The target was an isochorismatase-like domain-containing protein from a Candidatus Aenigmatarchaeota archaeon, possibly one domain of it: MKALIVVDYVNQWLDKKSDYYLGNISKEIKNLNELIGYCRDRDIPVIFTTHIELKSEKDFVKGTNNVEIISKVDYKKGKDTLIKKNKISPFYKTQLEKKLDKLEAKELIIVGILTNLCVRSLISDAYDKDYKITVIKDCCVAFSDELQEFTFKDIKDTRPEIKVYDTVEFIEK

The starting design was a 78-residue minibinder: MLTEEERRRLRDSEDGRRALYELAEEPLEGEDSMESYLELYRVFEAAIEVGSPMSKEEIYSRLLAFQDRKRRRHEARQ

Computed backbone of the complex, before any changes:
């Protein structure tokens, strides 16, 4: 059984007043929505995570719009699973593993923001938990191309059995 | 990412440039939070901009190792 995990596609990254502003990620959102559509057509469950910073009064503040999923993302409230987290790892003290066990998910398709932080932490934890892992790199966002490229090189060098695709490659394989 | 003004201020003194080099070489400390990780990345990017002798590959490897160290601490607490 497969599951798609979408990490932290939340409004904080689009808040122009924020130090966390990523700029224009419309291409990644378009790719993500194509991937979500592909998964739904194949009855692959979609799991979203959102992030809060418990000690911040400025960024990722619980109860604000900035911790909500970006409206242009094809998130289906009430149908898609939502996991709220407050640490870099989506597994740490969340219901994620319990939800994956209920789905009998053994293979994870992983995408999200930021490639080098929460996404990488999810990949590392999932690998150590013996999940089969696929990452769709053009649905992942980092603050720079350099961080993006370095992170995927690190994954390939240390865990070469992890499969990495662009969206079109994945859908057409 | 540091602002242009912050980068200029650090470059304007030998002490500022030296402090950035020393910070980039220190063992990393911090909480396992989005804010802490992004601050570390900003400091290292500033060090590269002011001519740190440490390569960008070395810096990013240290940041990933720090992340892995925090993961192992969380694993031990479970």
């Amino acid at each position: 059984m497969k599951a798609l995990i979408v990490v932290d596609y939340v409004n904080q990254w689009l808040d122009k007043k924020s130090d966390y502003y990523l700029g224009n990620i419309s291409k990644e959102i378009k790719n993500l929505n194509e991937l979500i559509g592909y998964c739904r057509d194949r009855d692959i469950p979609v799991i979203f995570t959102t992030h809060i910073e418990l000690k911040s009064e400025k960024d990722f503040v619980k109860g604000t719009n900035n911790v909500e999923i970006i409206s242009k993302v094809d998130y289906k409230k009430g149908k898609d699973t939502l996991i709220k987290k407050n640490k870099i790892s989506p597994f740490y003290k969340t219901q994620l593993e319990k939800k994956l066990d209920k789905l009998e998910a053994k293979e994870l398709i992983i995408v999200g923001i930021l490639t080098n932080l929460c996404v990488r932490s999810l990949i590392s934890d999932a690998y150590d938990k013996d999940y089969k892992i696929t990452v769709i790199k053009d649905c992942c966002v980092a603050f720079s191309d350099e961080l993006q490229e370095f992170t995927f090189k690190d994954i390939k060098d240390t865990r070469p059995e992890i499969k990495v695709y662009d969206t079109v490659e994945f859908i057409e394989k | 990412m540091l602002t242009e003004e912050e980068r200029r201020r650090l470059r304007d003194s030998e002490d500022g440039r030296r402090a950035l080099y020393e910070l980039a070489e220190e063992p990393l400390e911090g909480e396992d939070s989005m804010e802490s990780y992004l601050e570390l990345y900003r400091v290292f990017e500033a060090a590269i901009e002011v001519g740190s002798p440490m390569s960008k590959e070395e810096i990013y490897s240290r940041l990933l190792a720090f992340q892995d160290r925090k993961r192992r601490r969380h694993e031990a607490r479970q």

The site combined helices and loops, with aromatic and aliphatic target residues such as Y20, I88, F143, L147 and F150 alongside charged ones such as R120, D125 and E146. The binder met it mainly through helices 3 and 4, and all substitutions were made in the binder. Every structure and every gain, loss or tie described here was computed, not measured.

The first mutant combined M34W, Y60F, D68E and H74S. In helix 3, M34 had nestled among target W13, Y20, H51, F60, I88 and C118. In helix 4, Y60 lay against target E146, L147 and F150, D68 paired with target R120, and H74 touched target Y92. This mutant was predicted to be a far weaker binder than the starting design, which remained the running best. No reliable complex emerged. Tryptophan may have overfilled the methionine's pocket, but no substitution could be singled out.

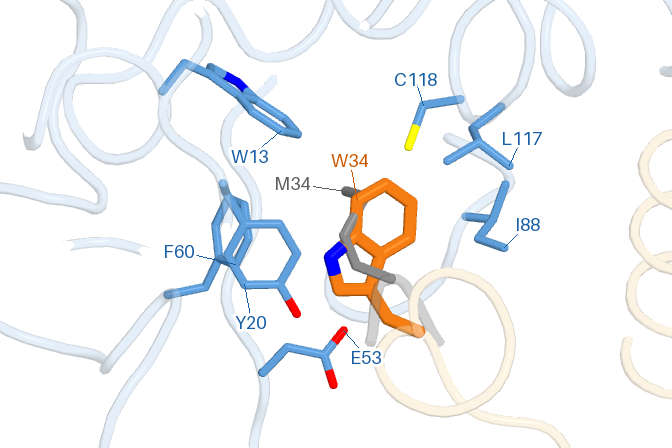
M34W near target W13, Y20, F60 and I88, with the old side chain gray, the new one orange and target residues blue. The close-ups each come from a single predicted structure, whose polar contacts are dashed; only those that persist from model to model count as bonds in the text.

Y37Q and R71M came next. Y37, in helix 3, had rested on target I88 and L117, while R71, in helix 4, formed salt bridges with target D125 and D128 but sat near target R159. In their presence, predicted binding appeared unaffected, and neither was kept. Q37 held the same contacts, M71 settled against target S121, and binder Y41 gained packing on target N116 and L117. New packing and relief from R159 may have offset the lost salt bridges.

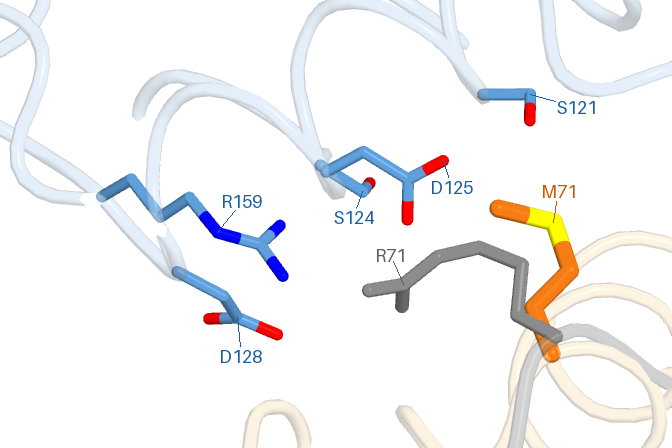
R71M with target S121, S124, D125, D128 and R159.

Another mutant paired L38Y with R71E, replacing a helix 3 leucine that touched target Y20 and F143 along with that same arginine. The pair appeared detrimental to predicted binding. Y38 kept its neighbours and hydrogen-bonded to the backbone of target D19, but E71 put a negative charge beside target D125, and binder M34 lost target C118. Repulsion was a plausible cause, though the tyrosine may have contributed.

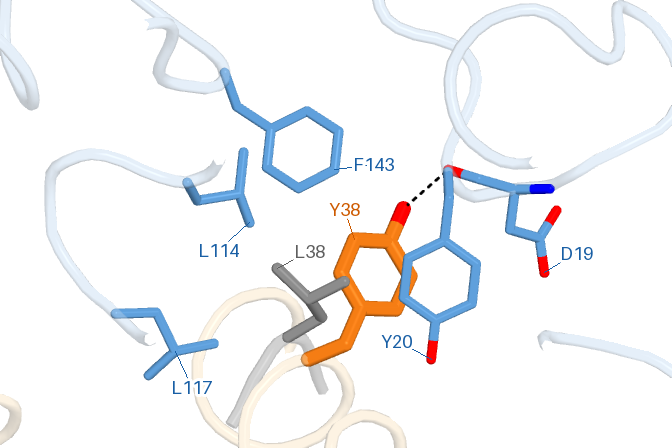
L38Y with target D19, Y20, L117 and F143.

E31Q, E57P, D68N and Q78F were then made together. The loop residue E31 had paired with target K55, E57 in helix 4 lay on target F150, D68 bridged to target R120, and the terminal Q78 grazed target Y92. Against the running best, the prediction was much worse. The mutant could not be placed with confidence. It had given up charge pairs and put proline into a helix, either of which could have been costly.

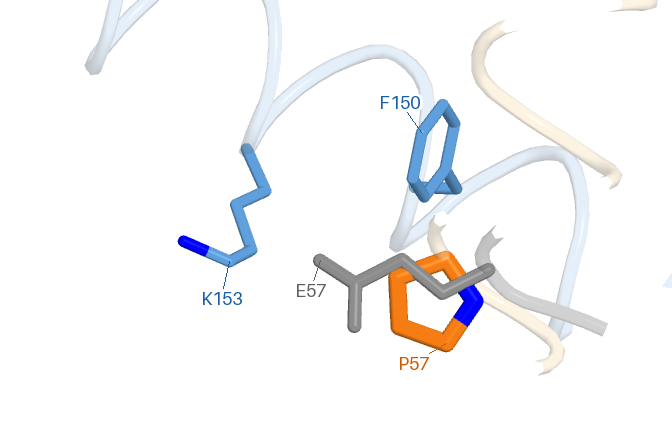
E57P with target F150 and K153.

K56M and Y60R altered neighbouring turns of helix 4, where K56 formed a salt bridge with target E146 and Y60 covered target E146, L147 and F150. Predicted engagement of the target fell sharply, leaving no dependable model of the complex. Arginine might have replaced the lost charge, but was probably a poor substitute for a ring on this largely nonpolar patch.

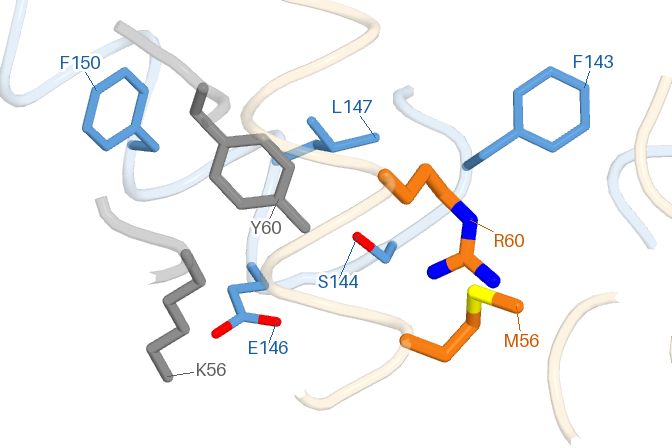
Y60R and K56M, laid onto the earlier design's pose, with target E146, L147 and F150.

E57M and D68W removed the glutamate lying on target F150 and the aspartate paired with target R120. If tested, this mutant would be expected to finish far behind the running best. Again the binding mode was unresolved. Every mutant altered at 68 so far had fared badly, which suggested that R120 favored a short acidic partner, although D68 was never changed alone.

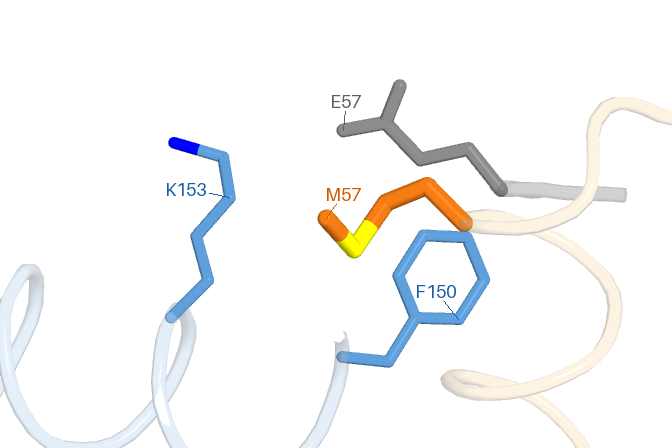
E57M with target F150 and K153.

L64F and R69E both fell in helix 4. L64 had touched target R120, F150 and D154, whereas R69 had no persistent partner. This mutant was predicted to bind more strongly and became the running best. F64 retained the leucine's contacts and reached target N116 and T151, while E69 stayed clear of the target. Binder R71 gained packing on target D125, and binder E31 lost its salt bridge. Better filling by the phenyl ring was the likeliest explanation, though both substitutions went forward together.

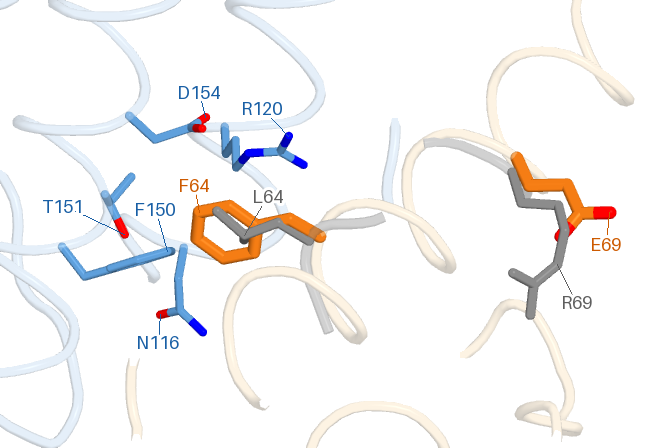
L64F and R69E with target N116, R120, F150, T151 and D154.

On that background came P27I, D32Y, L63F and E75R. P27 in helix 2 and L63 in helix 4 had made no lasting target contact, the loop residue D32 touched target K87, and E75 in helix 4 sat near the like-charged target D125. With these substitutions, predicted binding appeared enhanced, and all were carried forward. Y32 lay on target I88, F63 reached target L147, and R75 formed a salt bridge with D125, while I27 remained off the interface. Binder E31 regained target K55 and binder M34 gained target Y20, although binder Y41 lost its hydrogen bond to target N116. Added packing and the change from repulsion to attraction probably both helped.

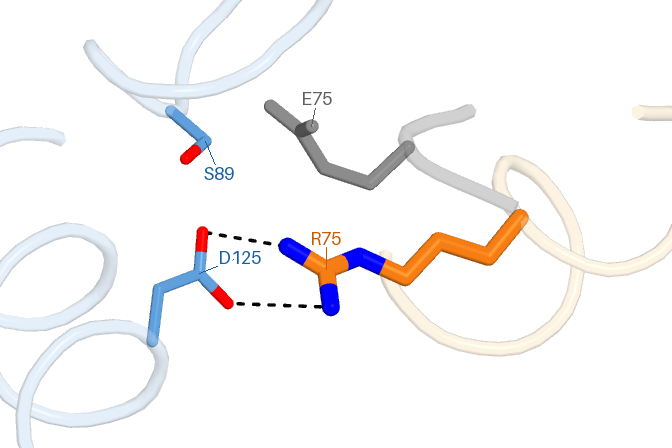
E75R with target S89 and D125, the old binder laid onto the new pose.

The next mutant carried E31M, E35L, E57Q and F64Q. E31 and E57 had paired with target K55 and K153, the backbone of E35 in helix 3 bonded to target Y20, and F64 filled the space around target R120, F150 and T151. The set appeared severely detrimental to predicted binding. Both salt bridges vanished, and Q64 held only R120 and F150. L35 found packing around target Y20 and F60, but binder M34 lost target Y20 and E53. The new nonpolar contacts apparently could not repay those losses.

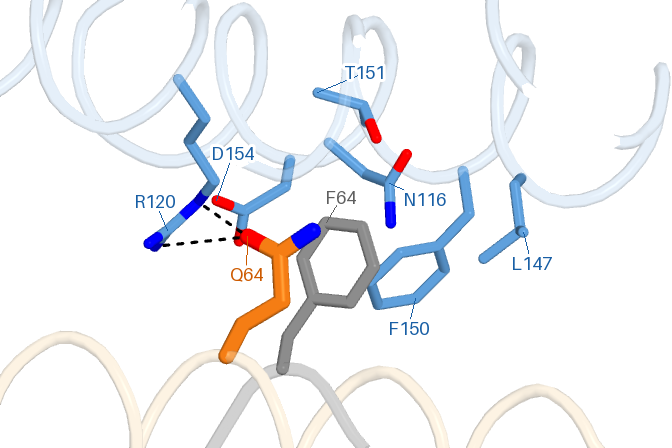
F64Q with target N116, R120, F150, T151 and D154.

Y32W and M34V changed the loop tyrosine on target I88 and the enclosed methionine. The computed result was far worse than the running best. W32 added contact with target L117, but V34 no longer reached target W13 or C118, and it lost the backbone bond to target Y20. Binder E57 also lost its salt bridge. A short, branched side chain probably left the pocket underfilled.

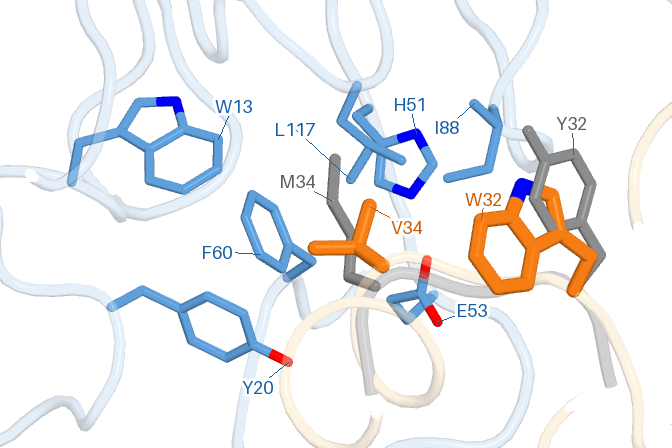
M34V and Y32W with target W13, Y20, H51, F60, I88 and L117.

Y41D and F64W replaced the helix 3 tyrosine lying on target F143 and L147 and the phenylalanine beside target F150. Their modelled effect on engagement was a large reduction. D41 hydrogen-bonded to target N116 and touched target L117, but abandoned F143 and L147. W64 kept most of its neighbours apart from N116, while binder Y32 left target I88. Stripping a ring from a hydrophobic patch likely hurt, and the bulkier indole may have shifted the fit.

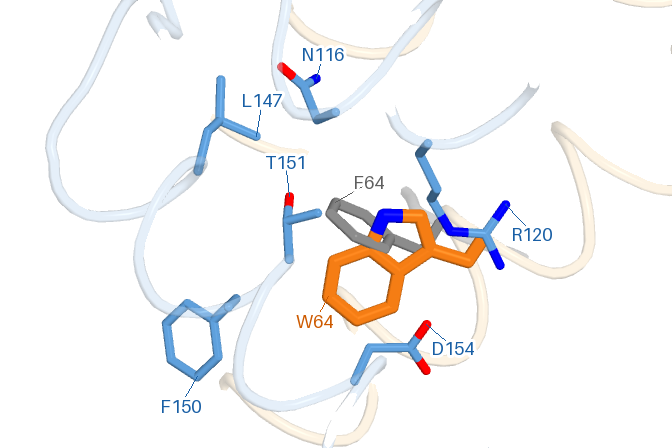
F64W with target N116, R120, F150, T151 and D154.

Y41I and Q78S changed the same tyrosine and the terminal glutamine, which by now hydrogen-bonded to target Y92 and K93. In a test, this mutant would be expected to trail the running best. I41 kept target L147 but lost F143, and S78 kept only the bond to Y92. Binder Y37 also lost target L114 and N116. Both replacements seemed too short to span their sites.

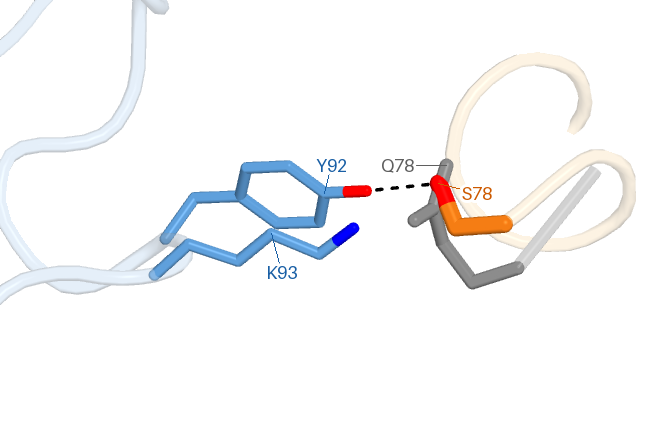
Q78S with target Y92 and K93.

R42A and Y60H followed. R42, in helix 3, had formed a salt bridge with target D19, and Y60 still covered target E146, L147 and F150. This mutant was predicted to be a much weaker binder. A42 made no lasting contact, and H60 touched only F150. The smaller, more polar ring probably covered the patch poorly, with the lost charge pair perhaps adding to the cost.

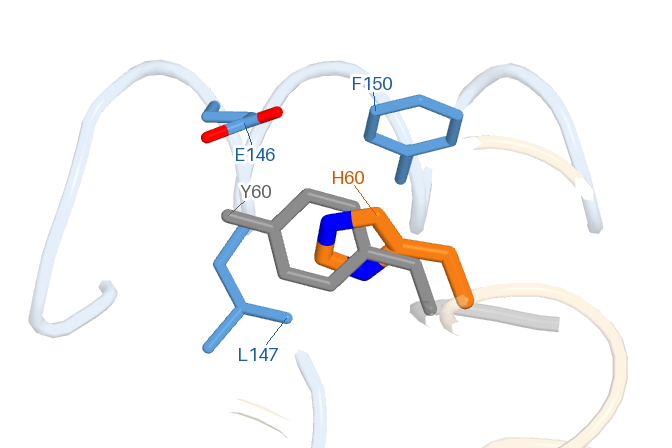
Y60H with target E146, L147 and F150.

E57Y and Y60F revisited that tyrosine along with the glutamate paired with target K153. Predicted binding appeared unchanged in their presence, so the running best stood. Y57 traded the salt bridge for packing on target F150, and F60 in the binder preserved the tyrosine's contacts. This suggested that the six-membered ring mattered more than its hydroxyl, and that Y60F was not the main problem in the first mutant.

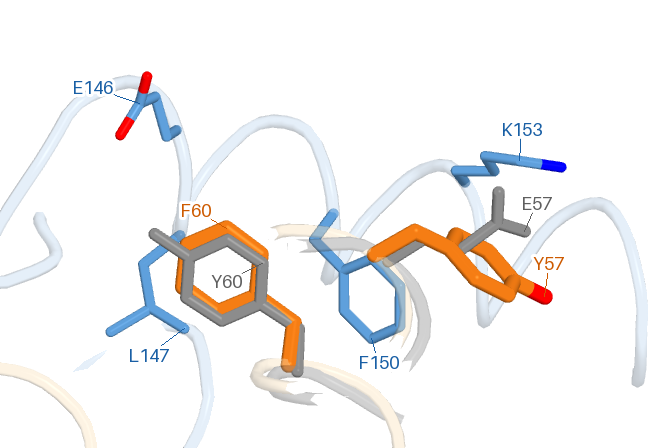
Y60F and E57Y with target E146, L147, F150 and K153.

M34H and R71L replaced the pocket methionine and the arginine, which now bonded to target S121 and D125. Together they appeared detrimental to predicted binding. H34 made side-chain hydrogen bonds to target H51 and E53 but lost target W13 and C118, and L71 merely brushed S121. Since an uncharged residue at 71 had been tolerated earlier, poorer nonpolar filling at 34 was a reasonable suspect, though the background had changed.

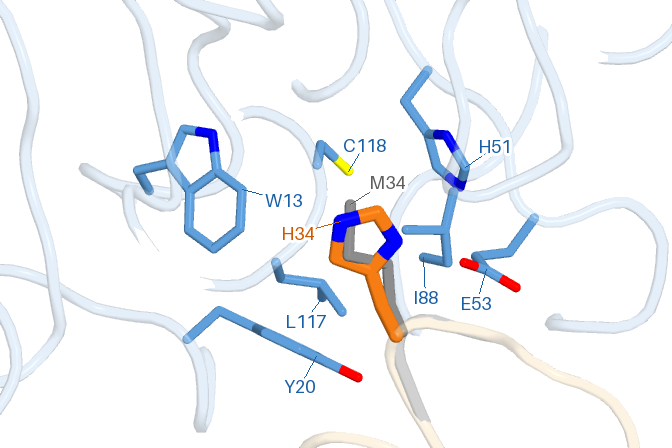
M34H with target W13, Y20, H51, E53 and C118.

Y41M and Q67Y altered the tyrosine on target F143 and L147 and a helix 4 glutamine that only skimmed target N116, L117 and R120. Relative to the running best, the prediction was far worse. M41 kept both partners and Y67 packed against target I88 and L117, so the local contacts did not explain the drop. Binder M34 and E35 lost their backbone bonds to target Y20, hinting that helix 3 had been displaced.

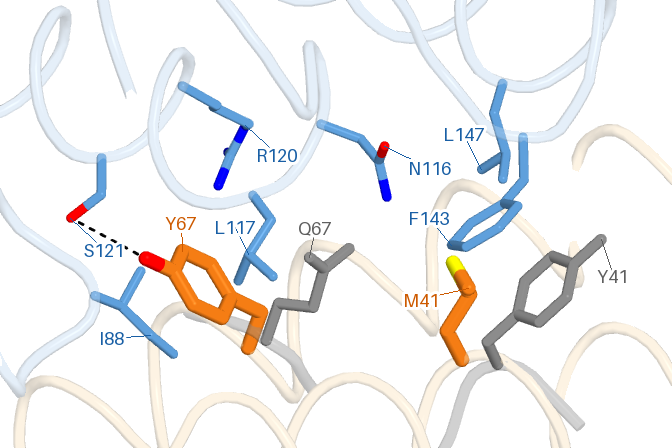
Q67Y and Y41M with target I88, N116, L117, F143 and L147.

E35A, Y41W, F64M and D68H were combined next. The original residues had supplied, respectively, a backbone bond to target Y20, packing on target F143 and L147, broad contact around target F150, and the salt bridge to target R120. Computed engagement was greatly reduced. A35 and W41 preserved their contacts, but M64 retained only target N116, and H68 offered R120 just a hydrogen bond. The damage most likely centred on 64 and 68.

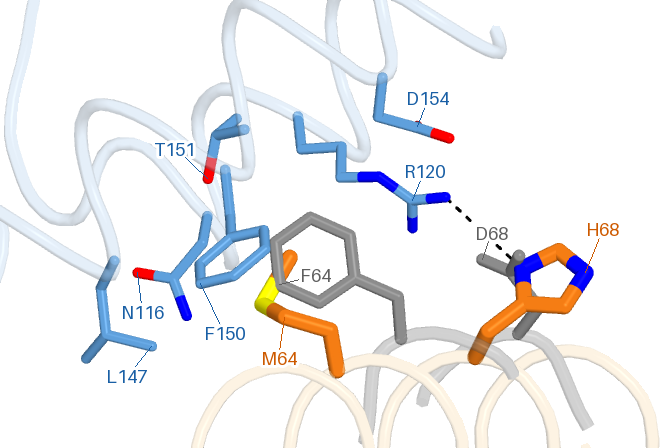
F64M and D68H with target N116, R120, F150, T151 and D154.

Y37M and R71K replaced a tyrosine that by now touched target L114, L117 and F143 and bonded to target N116, and the arginine engaging target S121 and D125. If tested, this mutant would be expected to come out ahead, and it became the running best. M37 touched only L117, while K71 kept the salt bridge and bonded to both the side chain and backbone of S121. Binder M34 lost target I88 and a bond to Y20, and binder R42 lost its salt bridge. Lysine may have fitted more neatly, but the contacts did not fully account for the gain.

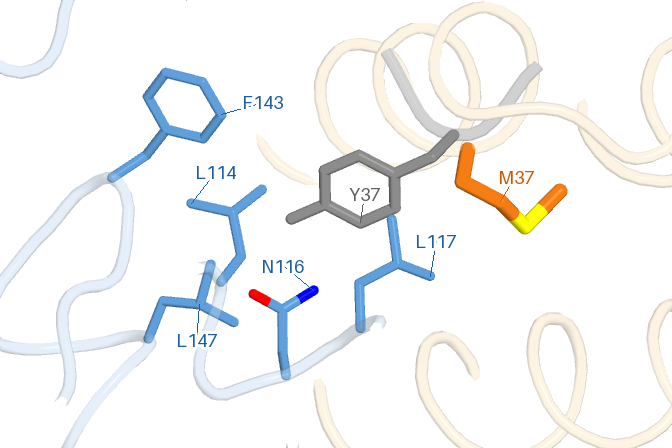
Y37M with target L114, N116, L117 and F143.

That mutant was the best overall, carrying P27I, D32Y, Y37M, L63F, L64F, R69E, R71K and E75R. It had a confidently modelled interface and was predicted to bind far better than the start: MLTEEERRRLRDSEDGRRALYELAEEILEGEYSMESMLELYRVFEAAIEVGSPMSKEEIYSRFFAFQDEKKRRHRARQ

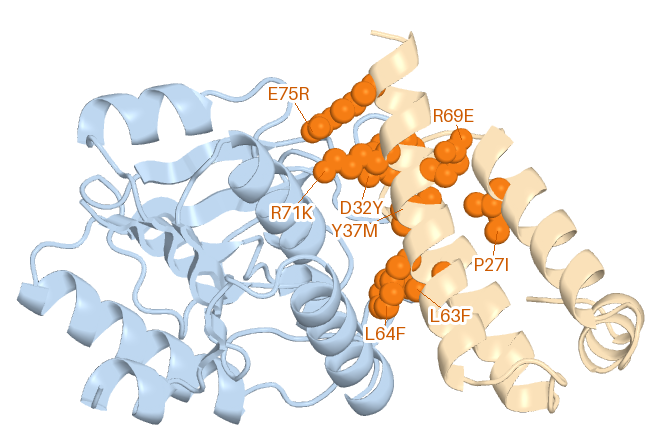
The whole final complex, with the target pale blue, the binder pale orange and side chains that differ from the start as orange spheres.

Although substitutions were always assessed in groups, the predictions favored a consistent arrangement. Binder position 34 suited a long, flexible, nonpolar methionine reaching target W13 and C118. The target surface around F143, L147 and F150 favored six-membered rings: tyrosine at binder 41, tyrosine or phenylalanine at 60, and phenylalanine at 63 and 64. Around that core, the best design placed tyrosine 32 on target I88, lysine 56 by target E146, glutamine 67 by target N116, aspartate 68 against target R120, and positive side chains at 71 and 75 facing target D125. Positions 37 and 57 seemed more forgiving. The predictions argued against acidic residues near D125, replacing D68 or Y41, putting small or charged residues at 60, and making the side chains at 34 and 64 either bulkier or more polar, or otherwise leaving their pockets underfilled.